# Fitting a helical minibinder to a DUF6283 family protein

A patch of exposed hydrocarbon bordered by charged groups poses a double problem: a binder must cover the nonpolar surface while offering the charges suitable partners. The target here, a DUF6283 family protein from Mycobacteriales, presents such a site to a 77-residue minibinder. All structures and effects on binding are computer predictions, not measurements.

Target sequence: MTIRKPAQRPCQSCPYRRDVSSGIWAAEEYAKLRAYDRETAAQPVGLFQCHQADAASPGRRICAGWAGCHGYELLALRLAVVDGRIDAETFQAAANYRSPVPLFHSGADAADHGQAGIDNPSPSA

Starting binder: MSEEEREEVKRNAEEITRRMDRYLDRIENEPNPEVDVEILEFIYPVLKDLERMLTPEESEDLRKVLRRIERILAKAQ

Folding the sequences together gives this model.
């Protein structure tokens, strides 16, 4: 199954969006975002894929917020090319992706925001 | 480097070495030089960084992969 390039905009629930509601994911999922801030060789090997799959399409997309926040230095993108799961065009689209909405500057900032809502839940947005 | 990062680097070395061996075996049997070079250039700098983060014992298999890549890239020159 081929993994598709990032969508034009991050999805509404994307944890990397500065305007996203906090606390909508489990704490463990937010914690994973921090690891992508490491040096490329020390990052997780797995692609971060969009949670909201398009039902009309058989493939999942690379998460746009993840690509926009971390970019070219993502180990998982380079390994996906080696494995044949994405082609060079898809890699360049993810590596050069620029979000039309403001993103957090790091996985740690995104995780801190998301986890704060678990500890202090806000009214639903 | 944190203990968590060090353990991840070790796991990455083992998994990436396995994936690279499979990939290199495939392209030796069915080469596509322009595509093969492009892909190897994506990953090679990361593998060099990985090698530097490991002890000589931990990087033995990775170094074999690096030598295979270097030979392919040198021939493409």

The binder's first two helices lie across a nonpolar stretch of the target that includes Ala41, Leu75, Leu79 and Val82, flanked by Arg38, Glu39, Arg78 and Asp83. Each mutant is made from, and compared with, the best design so far, called the template. All mutations are in the binder, and target residues are identified as such.

## 1. Val46Gln

Val46, in helix 2, rests against target Thr40, Ala41 and Arg78. The mutant ranks lower. Glutamine hydrogen-bonds to target Arg78 but loses Ala41, suggesting that the polar bond does not repay the lost nonpolar fit.

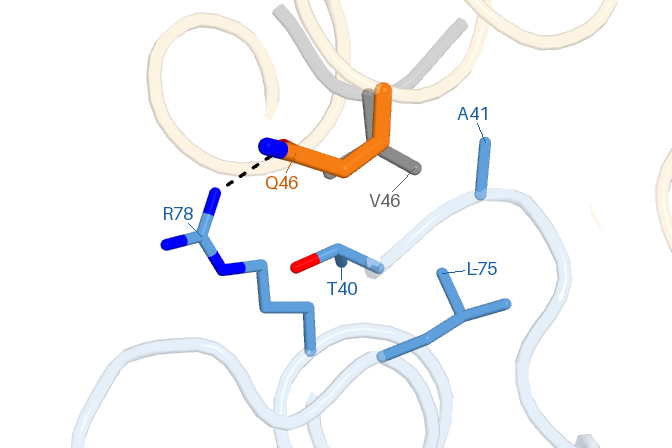
Val46Gln near target Thr40, Ala41, Leu75 and Arg78, with the old side chain gray, the new one orange and target residues blue. These views use one predicted model apiece and draw its polar contacts as dashes; the text goes by what most predictions agree on, which may be fewer bonds.

## 2. Ile16Trp

Ile16, in helix 1, meets target Leu75 and Leu79. Tryptophan makes a much poorer predicted binder. It also reaches target Arg78 and Val82, while binder Ile39 loses Val82. The large ring may disturb the packing around it.

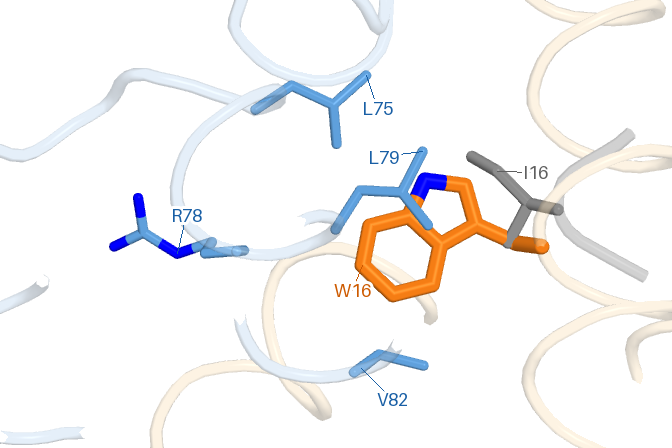
Ile16Trp beside target Leu75, Arg78, Leu79 and Val82.

## 3. Glu5Lys, Ile16Phe, Tyr23Ala

Along helix 1, Glu5 touches target Arg38, Ile16 the two leucines, and Tyr23 target Val82. Together the mutations are expected to reduce affinity. Lys5 trades Arg38 for a salt bridge to target Glu39, Phe16 adds target Val45, and Ala23 still reaches Val82. These contacts identify no single cause.

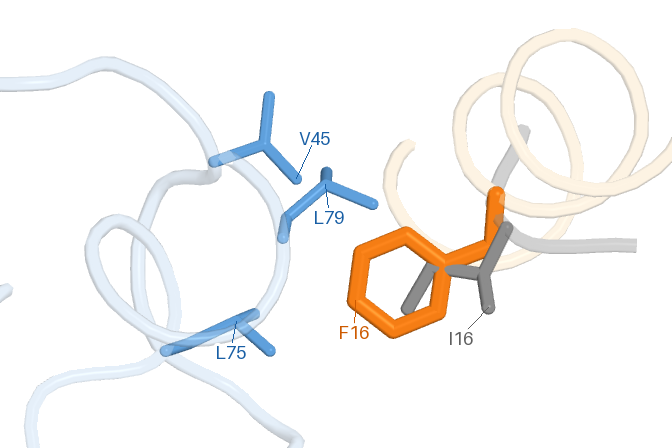
Ile16Phe with target Val45, Leu75 and Leu79.

## 4. Glu30Gly

Glu30 lies in a loop and has no lasting target contact. The ranking is essentially unchanged, and the template stays. Glycine makes no contact either, which probably explains the tolerance.

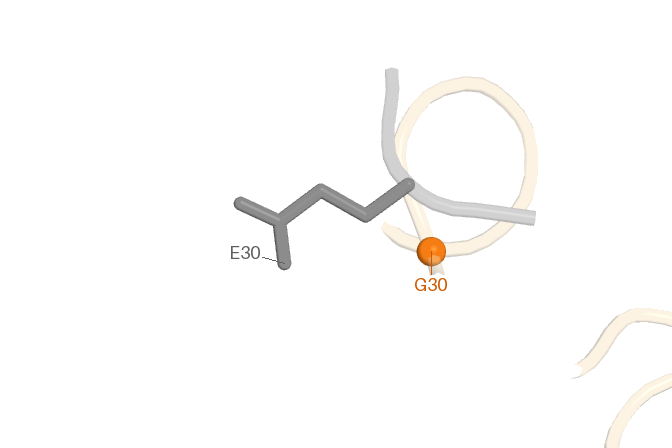
Glu30Gly, with the old binder laid onto the new pose and no target residue close enough to draw.

## 5. Glu15Asp

Glu15, in helix 1, only grazes target Val45. The mutant ranks level with the template and is not kept. Aspartate grazes the same residue, so side-chain length seems unimportant here.

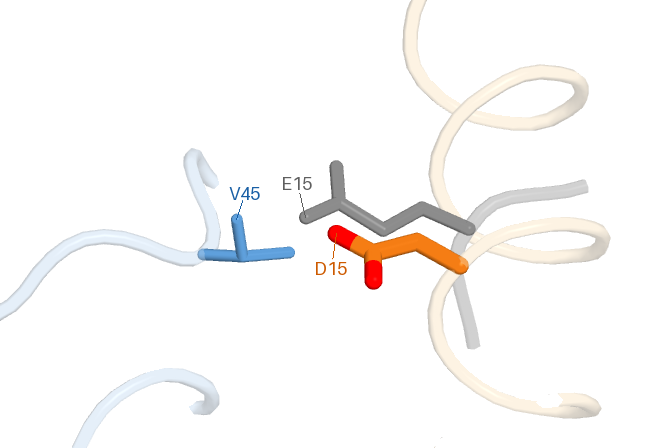
Glu15Asp near target Val45.

## 6. Glu5Leu, Ile16Met, Tyr23Ile

The original residues contact target Arg38, the leucine pair and Val82, respectively. This combination is a poorer predicted binder. Leu5 stays against Arg38 and Ile23 adds target Asp83, but Met16 loses Leu75, and several helix 2 contacts disappear. Isoleucine's compact, branched shape may suit position 16, although the accompanying mutations cloud the comparison.

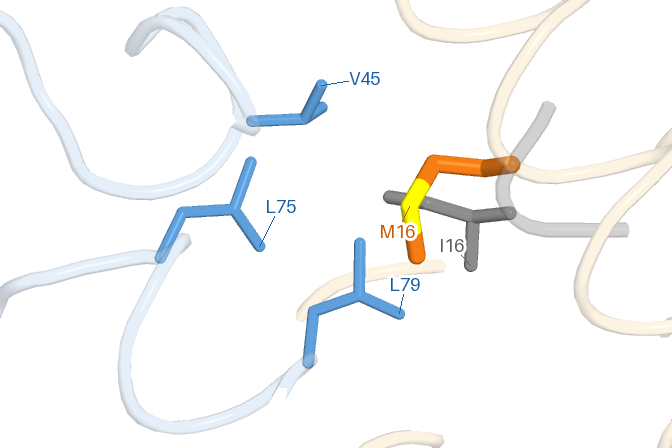
Ile16Met with target Val45, Leu75 and Leu79.

## 7. Arg26His

Arg26, in helix 1, brushes target Val82. Predicted affinity hardly moves, and the template is retained. Histidine has no steady contact, implying that the original touch contributes little.

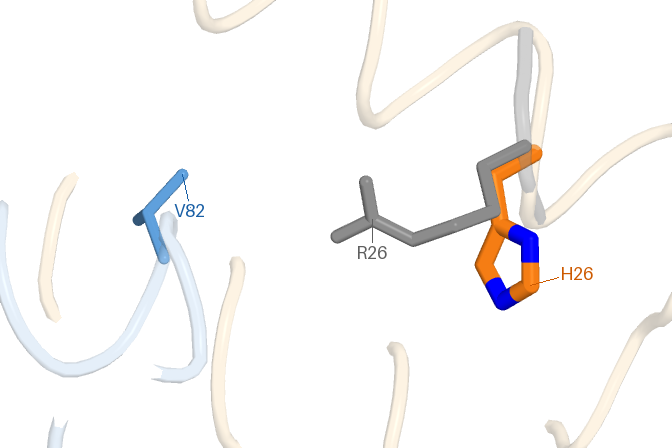
Arg26His near target Val82.

## 8. Glu8Leu, Asn12Asp, Ile43Val

Glu8 skims the target around Arg38, and Asn12 hydrogen-bonds to the backbone of target Ala41 and Gln43. Ile43, in helix 2, contacts target Arg78, Leu79 and Val82. The mutant ranks far lower.

The binder shifts, Leu8 and Asp12 make no steady contact, and Val43 keeps only Arg78. Aspartate cannot donate hydrogen bonds as asparagine does, and valine has a shorter reach than isoleucine. Either could contribute.

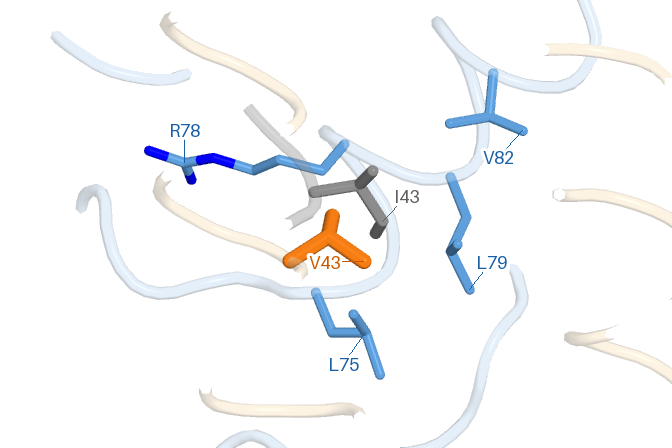
Ile43Val with target Leu75, Arg78, Leu79 and Val82.

## 9. Arg19Lys, Glu38Asn, Ala76Leu

Arg19, in helix 1, forms a salt bridge with target Asp83. Glu38, in helix 2, brushes target Ala88, while Ala76, in helix 3, makes no lasting contact. The set is expected to enhance affinity and becomes the template.

Lys19 preserves the bridge and also lies against Asp83, whereas Asn38 and Leu76 have no steady partners. Elsewhere, binder Glu8 gains target Gln43, and Val46 exchanges target Thr40 for Leu75. The binder may be better seated, but no single mutation can be credited.

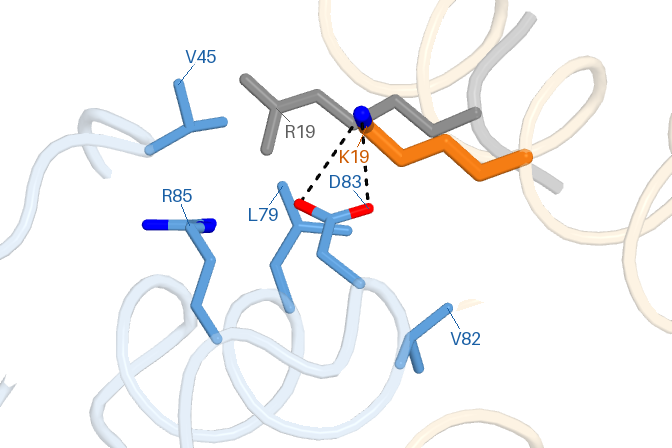
Arg19Lys with target Leu79, Val82, Asp83 and Arg85.

## 10. Glu8Lys

In this template, Glu8 forms a salt bridge with target Arg38 and touches Gln43. Reversing its charge lowers the ranking. Lysine makes only glancing contacts, and binder Glu4 also loses its bridge to Arg38. That arginine probably favors an acidic neighbor.

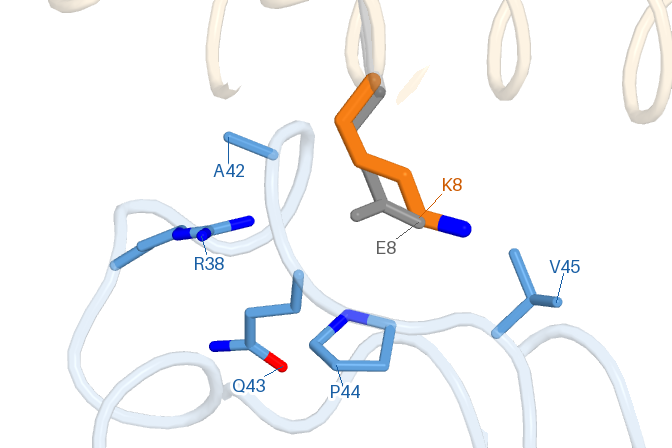
Glu8Lys near target Arg38, Ala42, Gln43 and Pro44.

## 11. Glu5Arg, Lys19Glu, Phe42His

Glu5 and Lys19 pair with target Arg38 and Asp83, respectively. Phe42, in helix 2, lies against target Arg78, Val81 and Phe91, and its backbone hydrogen-bonds to Arg78. The mutant is a far poorer predicted binder.

No reliable binding geometry emerges, so new contacts cannot be read. Plausibly, the charge reversals turn attraction into repulsion, while histidine offers a smaller, more polar ring.

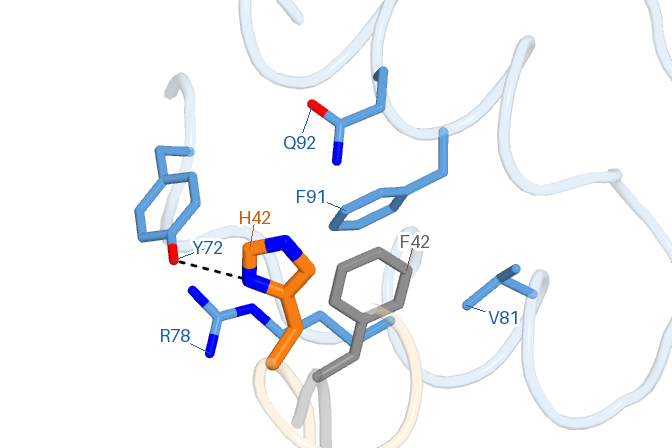
Phe42His with target Tyr72, Arg78, Val81 and Phe91.

## 12. Phe42Leu, Pro45Met, Val46Ile

In helix 2, Phe42 meets target Arg78, Val81 and Phe91, Pro45 has no steady partner, and Val46 touches target Ala41 and Leu75. The mutant ranks below the template.

Leu42 gains target Tyr72 but loses Val81 and the backbone hydrogen bond. Ile46 gives up Ala41 for target Thr40 and Arg78, and Met45 makes no lasting contact. Shape, as well as hydrophobicity, appears to matter along this helix.

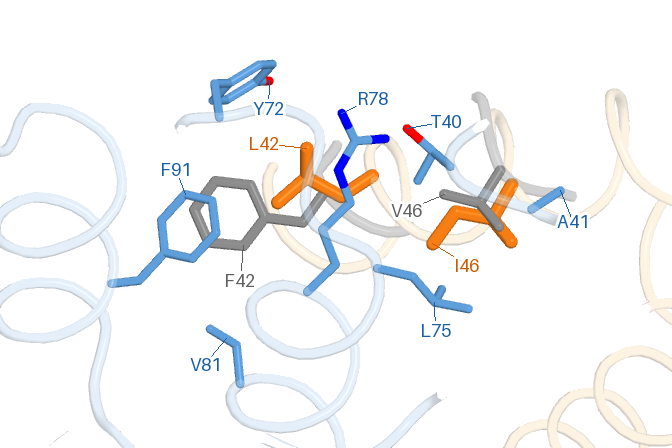
Phe42Leu and Val46Ile with target Ala41, Tyr72, Leu75, Arg78, Val81 and Phe91.

## 13. Glu5Thr, Glu8Leu, Ile39Met

Both glutamates form salt bridges with target Arg38, and Ile39, in helix 2, touches target Val82. A large reduction in affinity is expected. Thr5 and Leu8 merely skim Arg38, while Met39 adds target Val81. Losing the charge pairs is a likely cause, though binder Met20 and Val46 also lose nonpolar contacts.

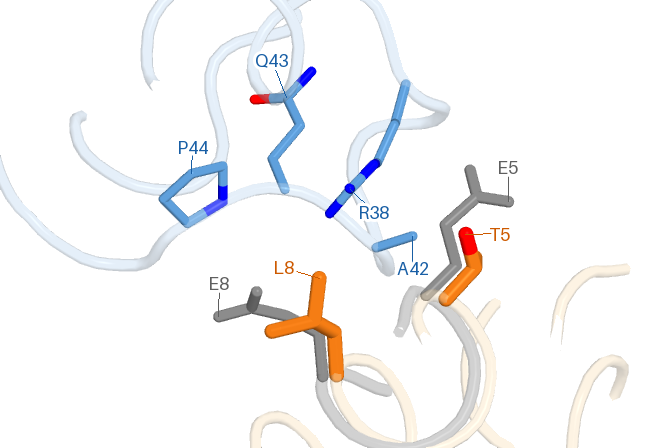
Glu5Thr and Glu8Leu near target Arg38, Ala42, Gln43 and Pro44.

## 14. Glu8Pro, Lys19Pro, Val46Ile

Glu8 and Lys19 bridge to target Arg38 and Asp83, and Val46 contacts target Ala41 and Leu75. The ranking falls sharply.

The prolines touch the same charged partners without forming salt bridges, although binder Arg22 now pairs with Asp83. Proline lacks a backbone amide hydrogen and probably strains helix 1. Ile46 exchanges Leu75 for target Thr40 and Arg78, but its own effect cannot be separated.

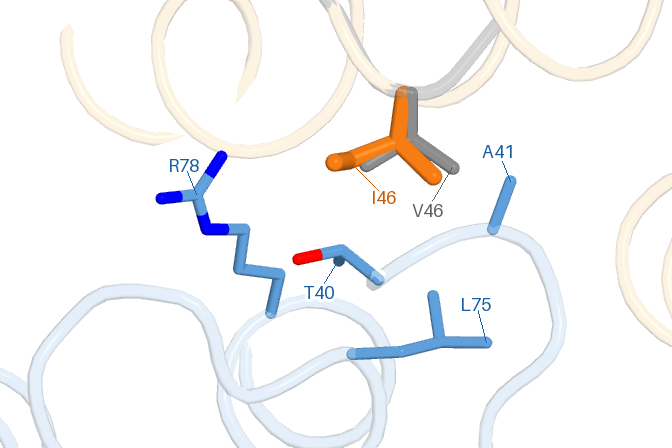
Val46Ile with target Thr40, Ala41, Leu75 and Arg78.

## 15. Glu15Ile

Glu15 makes only a glancing contact with target Val45. Predicted affinity is about the same, and the template stands. Isoleucine settles against Val45, but as with aspartate, this peripheral position seems to matter little.

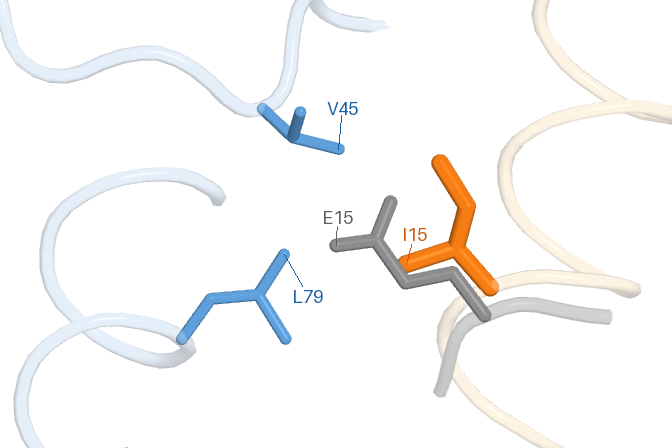
Glu15Ile with target Val45 and Leu79.

## 16. Ile43Met

In the template, Ile43 touches target Val82. Methionine gives a better predicted binder and is kept. It contacts the same valine, and binder Tyr23 and Arg26 now engage that residue too, although binder Ile39 loses it and Val46 loses target Leu75. The longer, flexible side chain may let the helices settle more favorably around Val82.

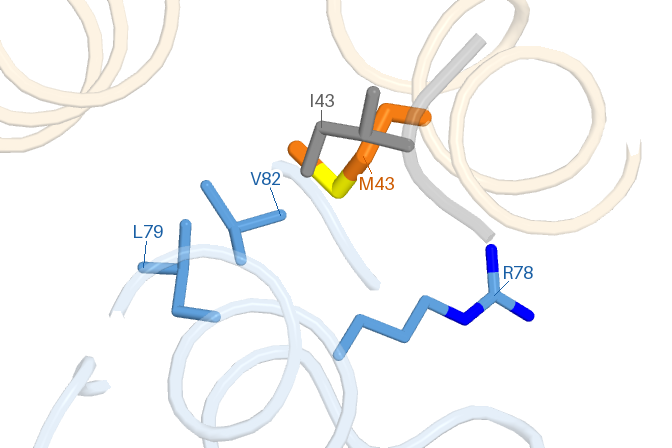
Ile43Met beside target Arg78, Leu79 and Val82.

## The final design

Mutant 16 is the best overall, carrying Arg19Lys, Glu38Asn, Ile43Met and Ala76Leu. It ranks far higher than the starting binder, and its interface is predicted with confidence.

Final binder: MSEEEREEVKRNAEEITRKMDRYLDRIENEPNPEVDVNILEFMYPVLKDLERMLTPEESEDLRKVLRRIERILAKLQ

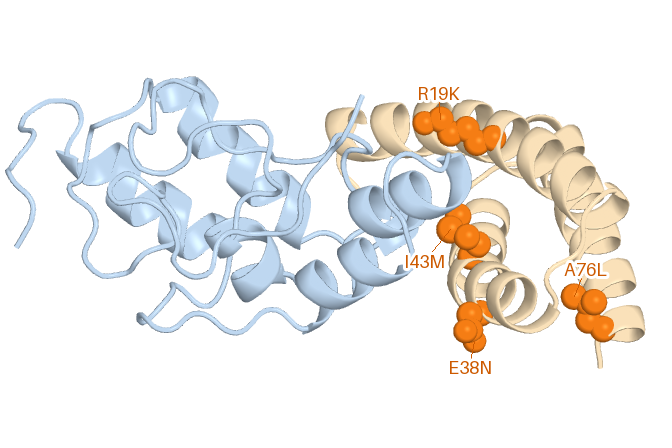
The final complex, with the target pale blue, the binder pale orange and side chains that differ from the start as orange spheres.

## What this target wants from a binder

The predictions favor a closely fitted nonpolar center: isoleucine at binder position 16 against target Leu75 and Leu79, methionine at 43 against target Val82, and valine at 46 against target Ala41. Binder Met20, Tyr23, Ile39, Leu50 and Met53 extend this surface. Phenylalanine at 42 appears to suit target Arg78, Val81 and Phe91, though it was never changed alone.

Around that center, the models favor glutamate at 8 facing target Arg38, a positive side chain at 19 facing target Asp83, and asparagine at 12 to bond with the target backbone. Support for the last two comes from contacts and combined mutations. Positions 15, 26 and 30 tolerate the replacements tried.

The predictions argue against a bulky ring at 16, glutamine at 46, reversing or removing the paired charges, and probably proline within helix 1. Additional contacts do not guarantee better predicted binding, since a side chain can gain neighbors while disturbing the fit around it.